Scientist: The target is the putative leucine-rich repeat domain, L domain-containing protein from Rosa: MELVTVLNIFTSIDFSCNRFNGSIPEKIGELKSLHALNLSNNALTGVVPSSLCNLSQLESLDLSKNKLSGQIPPALTKLTFLAFLNLSYNQLVGRIPSGAQFSTFDAASFKGNKGLWGLH

The starting nanobody, numbered sequentially along its chain, is: QVQLVETGGGLVQAGGSLRLSCAASGRFSSGDIMAWFRQAPGTEREFVALILSLGFALYADSVKGRFVISRDNDKNMAYLQMNSLKSEDTAIYYCGAISPGRSSVRLSLSNIDYWGQGTQVTVSS

Predicted complex (target, then binder):
């Protein structure tokens, strides 16, 4: 007997530099095998999905150089393996989350977001 | 090796609808990425929509809310439902795929493993 399953096989996705526009779907949080996600240098709009916190194995996240808006989801501090973060050059606003691995990211990770504030 | 064939193009009046189909000669796996691109005369091929195995889809802003990408892995088919068509949607539409078996994937025009030959969509006013 064979089980038919929907396999989430991707550990690394790089969709950078592709002129994508539109929002990042909340369903991104269903790609639970991801260790690396790069959507940088597109024209993506909308919010950073809070569902990214479900990617418990994520080590690298690059959403830089887009038109992302809203606040950085505080739930991202739950990504205990996250070692690289780049949210620079977007339209993000509000307080940069504090705690856990976020204290290890320097100012370059958040640069170019006029509405962001907080120590980093 | 996978071959992709687009069908469903044609002439339609503005405000109308068309459904494009992309048939694959090989079997799609749940890990395949399927995408639609389009190219108007004198322009570069541009992204329209993509869909991953779990129904995760991205759209170009110019088609968001009007176009819906879907896939049927059992039939080796990908679809693009195009509603509320505008004259700006006139182009050759291409289906593209990134092959299964990769756990690390980069999406660019140069990294699409398979392209179809394209189907013409013409939207008259």
């Amino acid at each position: 007997m064979e089980l038919v399953t929907v396999l989430n096989i991707f550990t690394s996705i790089d969709f950078s530099c592709n002129r994508f526009n539109g929002s990042i779907p909340e369903k991104i949080g269903e790609l639970k095998s991801l260790h690396a996600l790069n959507l940088s240098n597109n024209a993506l709009t909308g919010v950073v999905p809070s569902s990214l916190c479900n990617l418990s194995q994520l080590e690298s996240l690059d959403l830089s150089k887009n038109k992302l808006s809203g606040q950085i989801p505080p739930a991202l501090t739950k990504l205990t393996f996250l070692a690289f973060l780049n949210l620079s050059y977007n339209q993000l606003v509000g307080r940069i989350p504090s705690g856990a691995q976020f204290s290890t990211f320097d100012a370059a990770s958040f640069k170019g977001n006029k509405g962001l504030w907080g120590l980093h | 090796q996978v071959q992709l064939v687009e069908t469903g193009g044609g002439l339609v009046q503005a405000g109308g609808s068309l459904r494009l189909s992309c048939a694959a000669s090989g079997r799609f796996s749940s890990g395949d990425i399927m995408a639609w691109f389009r190219q108007a005369p004198g322009t570069e091929r541009e992204f329209v929509a993509l869909i991953l195995s779990l129904g995760f889809a991205l759209y170009a802003d110019s088609v968001k809310g009007r176009f819906v990408i879907s896939r049927d892995n059992d039939k080796n088919m990908a679809y693009l439902q195009m509603n509320s068509l505008k004259s700006e949607d006139t182009a050759i539409y291409y289906c593209g795929a990134i092959s299964p078996g990769r756990s690390s994937v980069r999406l660019s025009l140069s990294n699409i493993d398979y392209w179809g030959q394209g189907t013409q969509v013409t939207v008259s006013s």

Colleague: Every structure and change in binding here is a computer prediction, not a laboratory measurement.

Scientist: What does S to T at position 30 of the nanobody do?

Colleague: Expected binding stays about the same. Neither side chain makes a lasting contact with the target from this spot in CDR1, so the extra methyl group seems to have nothing to act on.

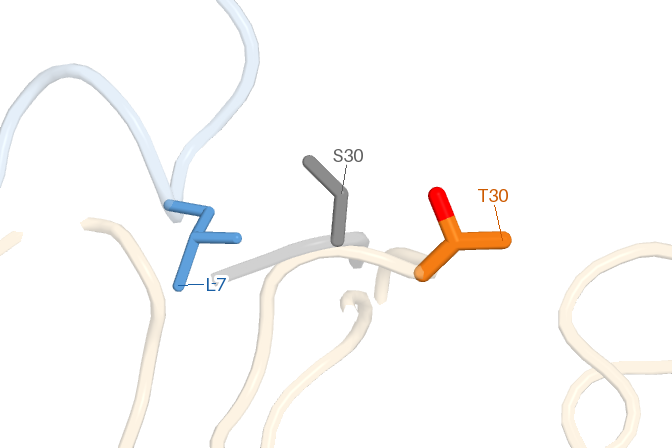
S to T at position 30 near target L7, with the old side chain gray, the new one orange and the target blue. Each close-up shows one of several predicted models, with close polar atoms joined by dashes; the text goes by what most predictions agree on, which may be fewer bonds.

Scientist: And L to F at position 52, in CDR2?

Colleague: That candidate is expected to be a weaker binder. Leucine rests against target L31, while the ring lies against target F10, I13 and F15 instead. Binder L107 also loses a hydrogen bond to target N18. The added bulk may unsettle the fit, even on a hydrophobic surface.

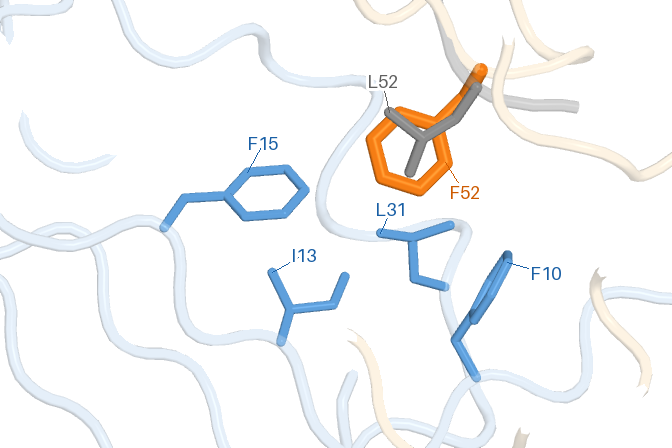
L to F at position 52, with target F10, I13, F15 and L31.

Scientist: What about V to S at position 105, in CDR3?

Colleague: A much weaker binder is expected. Valine nestles against target F10 and I13 while its backbone hydrogen-bonds to the strand at target S12 and D14. With serine, no reliable bound arrangement emerges. Valine's hydrophobic branches and preference for strands probably support that pairing.

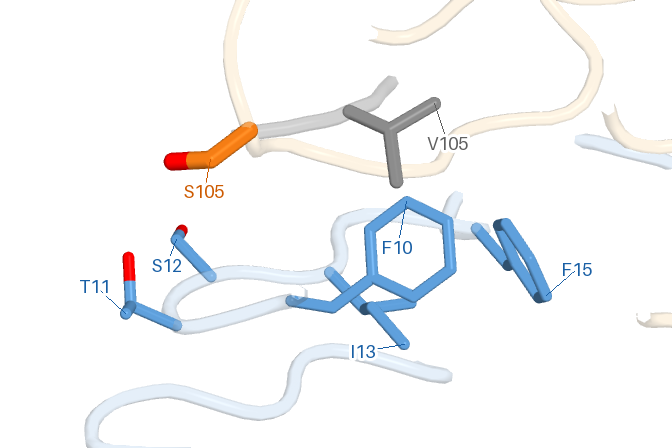
V to S at position 105, overlaid on the earlier pose, with target F10, T11, S12, I13 and F15.

Scientist: How does D to N at position 32 fare?

Colleague: It is expected to bind more weakly. This CDR1 aspartate has no stable target contact, yet the asparagine version cannot be placed with confidence. The contacts don't explain it, though the aspartate might help shape the loop.

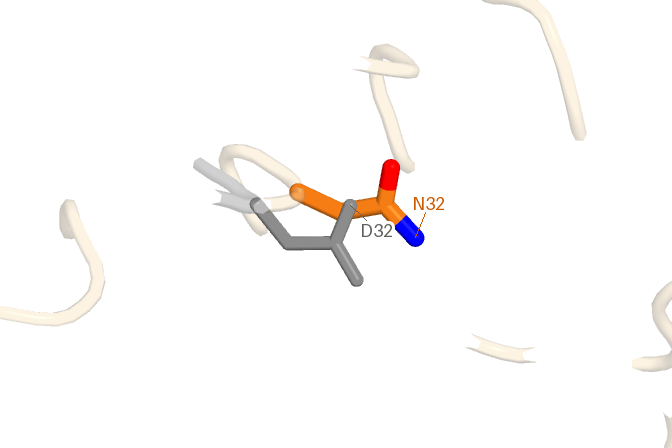
D to N at position 32, with no target residue close enough to show.

Scientist: Next is L to N at position 54, in CDR2.

Colleague: This is expected to be a much stronger binder, and it becomes the current lead. Leucine simply leans on target E30. Asparagine hydrogen-bonds to E30, forms hydrogen bonds with target K27 through backbone atoms, and touches target L7. A neutral amide can both donate and accept hydrogen bonds, which likely suits this polar helical patch.

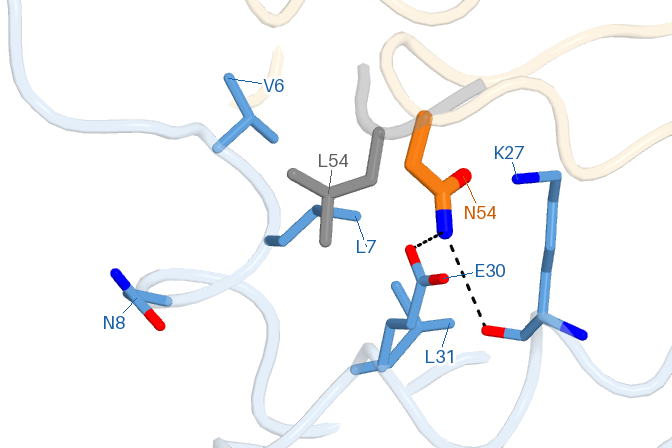
L to N at position 54, with target V6, L7, N8, K27, E30 and L31.

Scientist: With N54 in place, what about L to Q at position 58?

Colleague: We expect a much weaker binder than the current lead. This CDR2 leucine covers target F15 and F20. Glutamine keeps F20 and hydrogen-bonds to the backbone of target S23, but lets go of F15, and binder F56 loses contact with target K27. New hydrogen bonding apparently cannot repay the lost hydrophobic packing.

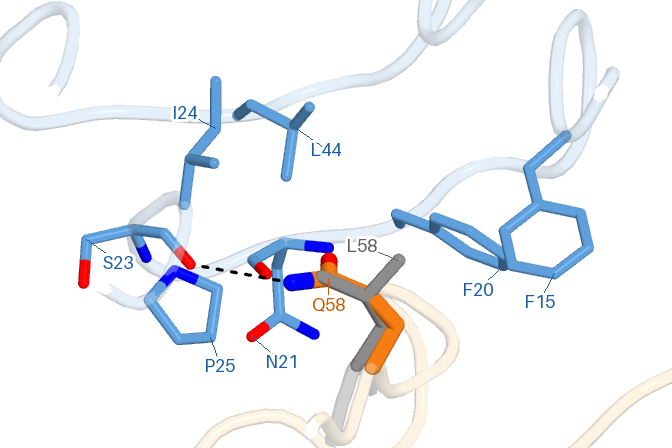
L to Q at position 58, with target residues including F15, F20 and S23.

Scientist: Does S to T at position 29 change anything?

Colleague: Predicted binding is essentially unchanged. Like its CDR1 neighbor at 30, this position has no persistent hold on the target with either residue. The current lead stays.

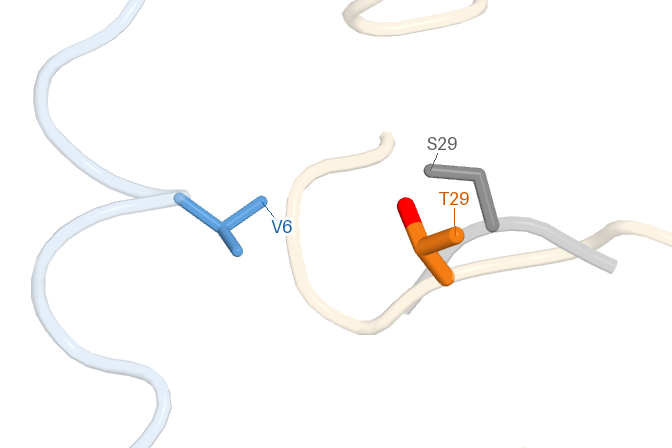
S to T at position 29, with target V6.

Scientist: What happens with R to E at position 106, in CDR3?

Colleague: The expectation is a weaker binder. Arginine lies along target D14 and forms a salt bridge with it. Glutamate still touches D14 but brings two negative charges together, so repulsion is the likely cost.

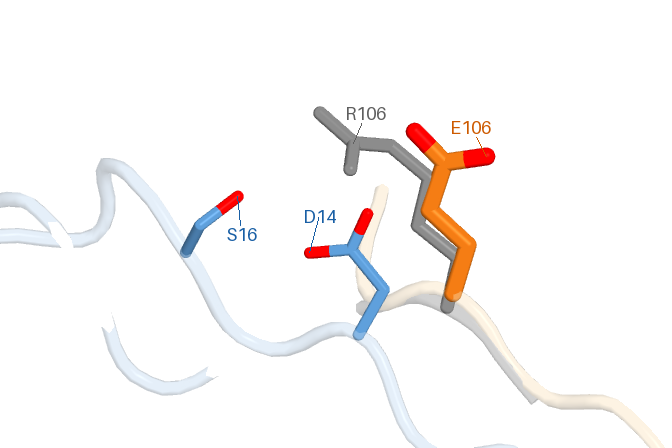
R to E at position 106, with target D14 and S16.

Scientist: And I to Y at position 33, in CDR1?

Colleague: Tyrosine is expected to make a weaker binder. Isoleucine sits against target F10, whereas the larger ring only grazes F10 and F15. Binder L52 and I98 pick up contacts with F10, and binder V105 with F15, but these apparently don't make up for isoleucine's fit.

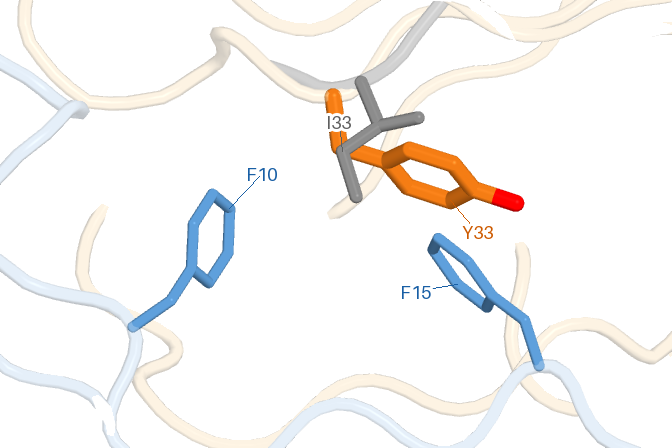
I to Y at position 33, with target F10 and F15.

Scientist: How about A to V at position 57, in CDR2?

Colleague: Binding is expected to be weaker. Both residues only brush target P25, so the larger one gains nothing there. The salt bridge from binder R106 to target D14 disappears, but the local contacts don't show why.

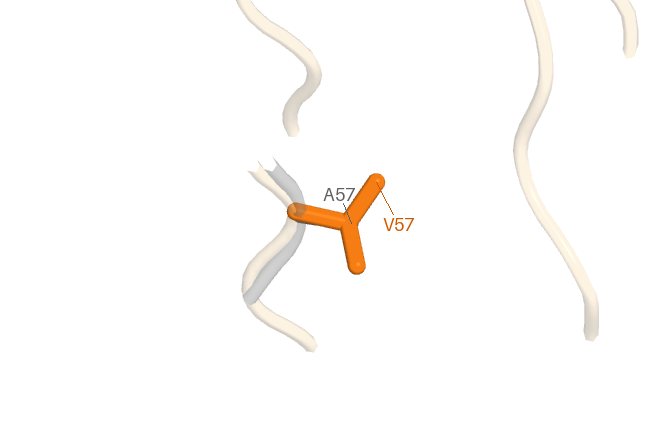
A to V at position 57, with no target residue close enough to show.

Scientist: What does Y to I at position 59 give?

Colleague: It is expected to bind about as well as the current lead, which stays. This CDR2 position meets target N21 through a hydrogen bond between backbones. Isoleucine preserves it, so the ring seems dispensable.

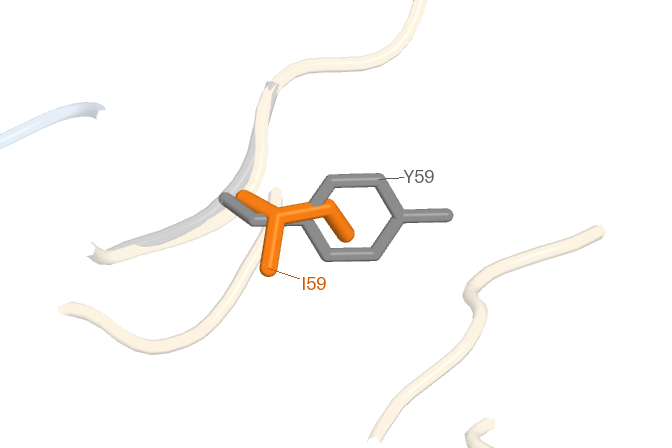
Y to I at position 59, with no target residue close enough to show.

Scientist: And L to K at position 107, in CDR3?

Colleague: That mutation is expected to give a much weaker binder. Leucine pairs its backbone with target D14 and tucks against target F15, N18 and F20. Lysine leaves the binding position uncertain, plausibly because burying a charge beside two phenylalanines is costly.

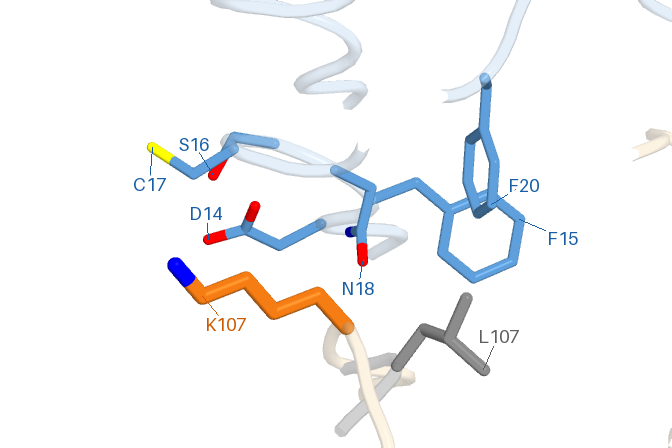
L to K at position 107, with target residues including D14, F15, N18 and F20.

Scientist: What about N to D at position 54?

Colleague: Expect a much weaker binder. Asparagine's hydrogen bonds to target K27 and E30 vanish, and aspartate only skims target T5, K27 and L31. The shapes are similar, but aspartate's side chain cannot donate a hydrogen bond and probably repels E30. Together with the leucine result, this points to the neutral amide rather than polarity alone.

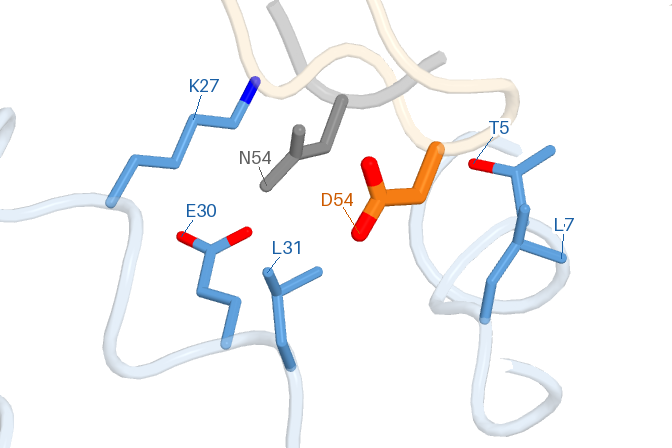
N to D at position 54, with target T5, L7, K27, E30 and L31.

Scientist: How does L to F at position 50, in CDR2, compare?

Colleague: It comes out as a weaker binder in the predictions. Both side chains press against target F15 and F20, so the contacts offer no clear reason. The rigid ring may fit that space less well.

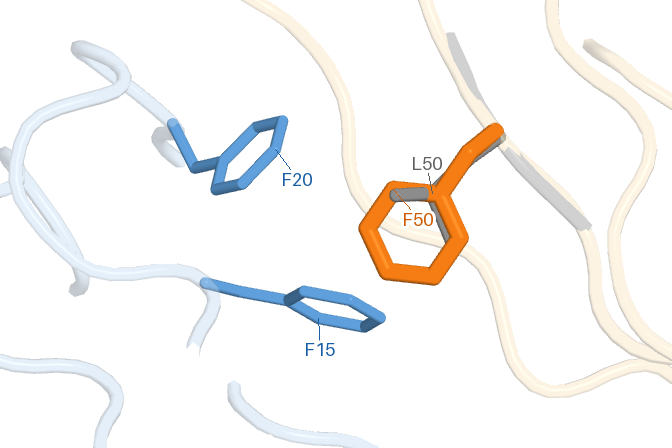
L to F at position 50, with target F15 and F20.

Scientist: And Y to N at position 59?

Colleague: A stronger binder is expected, and this becomes the current lead, keeping N54. The backbone hydrogen bond to target N21 remains, just as with tyrosine and isoleucine, so it doesn't explain the gain. A small polar side chain may simply sit more comfortably here than either bulkier one.

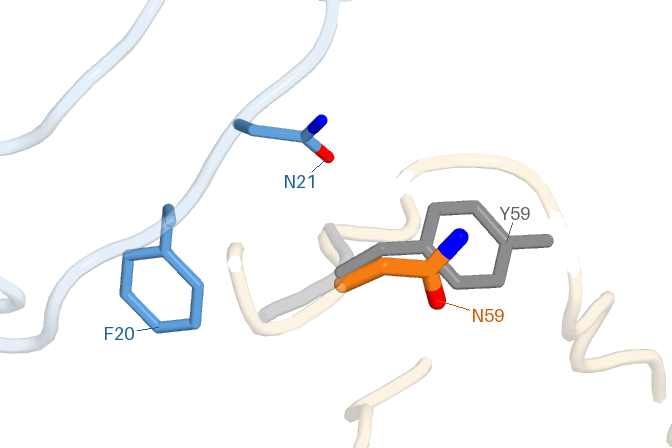
Y to N at position 59, with target F20 and N21.

Scientist: What does I to N at position 33 do?

Colleague: Against the current lead, it is expected to be a much weaker binder. Asparagine still touches target F10, but binder L50 loses target F20, L52 loses target F15, and L107 loses its backbone bond to target D14. Since tyrosine also does worse, a compact hydrophobic residue here probably helps organize the surrounding interface.

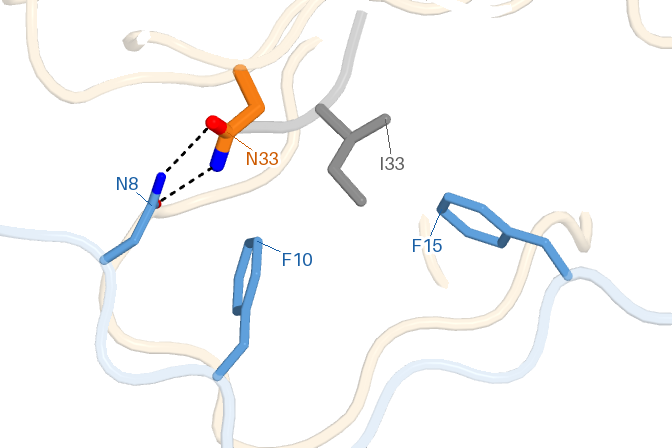
I to N at position 33, with target N8, F10 and F15.

Scientist: Which design is best overall?

Colleague: The one with L to N at position 54 and Y to N at position 59. It is expected to be a much stronger binder than the start, although its modelled interface is only moderately certain. Its sequence is: QVQLVETGGGLVQAGGSLRLSCAASGRFSSGDIMAWFRQAPGTEREFVALILSNGFALNADSVKGRFVISRDNDKNMAYLQMNSLKSEDTAIYYCGAISPGRSSVRLSLSNIDYWGQGTQVTVSS

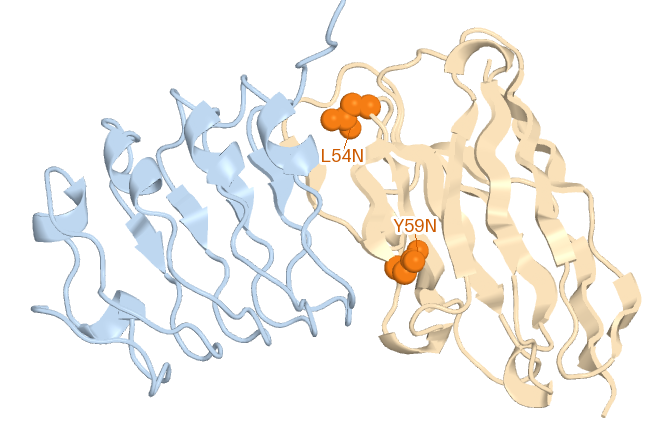
The final complex, with the target pale blue, the binder pale orange and the mutated side chains as orange spheres.

Scientist: So what does this target want from a binder?

Colleague: The predictions favor aliphatic side chains over target F10, F15 and F20, supplied by binder I33, L50, L52, L58, V105 and L107. Avoid polar or charged replacements, which do much worse at 33, 58, 105 and 107, and larger rings, which do worse at 33, 50 and 52. Binder F47 also covers target F20, and F56 lies on target P25, K27 and I28, though neither is varied.

They also favor keeping the backbone pairing of binder S103, V105 and L107 with target T11, S12 and D14, and of binder position 59 with target N21. Asparagine is preferred at 59, and at 54, where it can hydrogen-bond to target K27 and E30. Avoid acids at 54 and 106, which face target E30 and D14. Arginine beats glutamate at 106, although the final model shows it touching D14 without the salt bridge. Binder D32 and A57 are best kept despite their scant contacts, while 29 and 30 accept serine or threonine.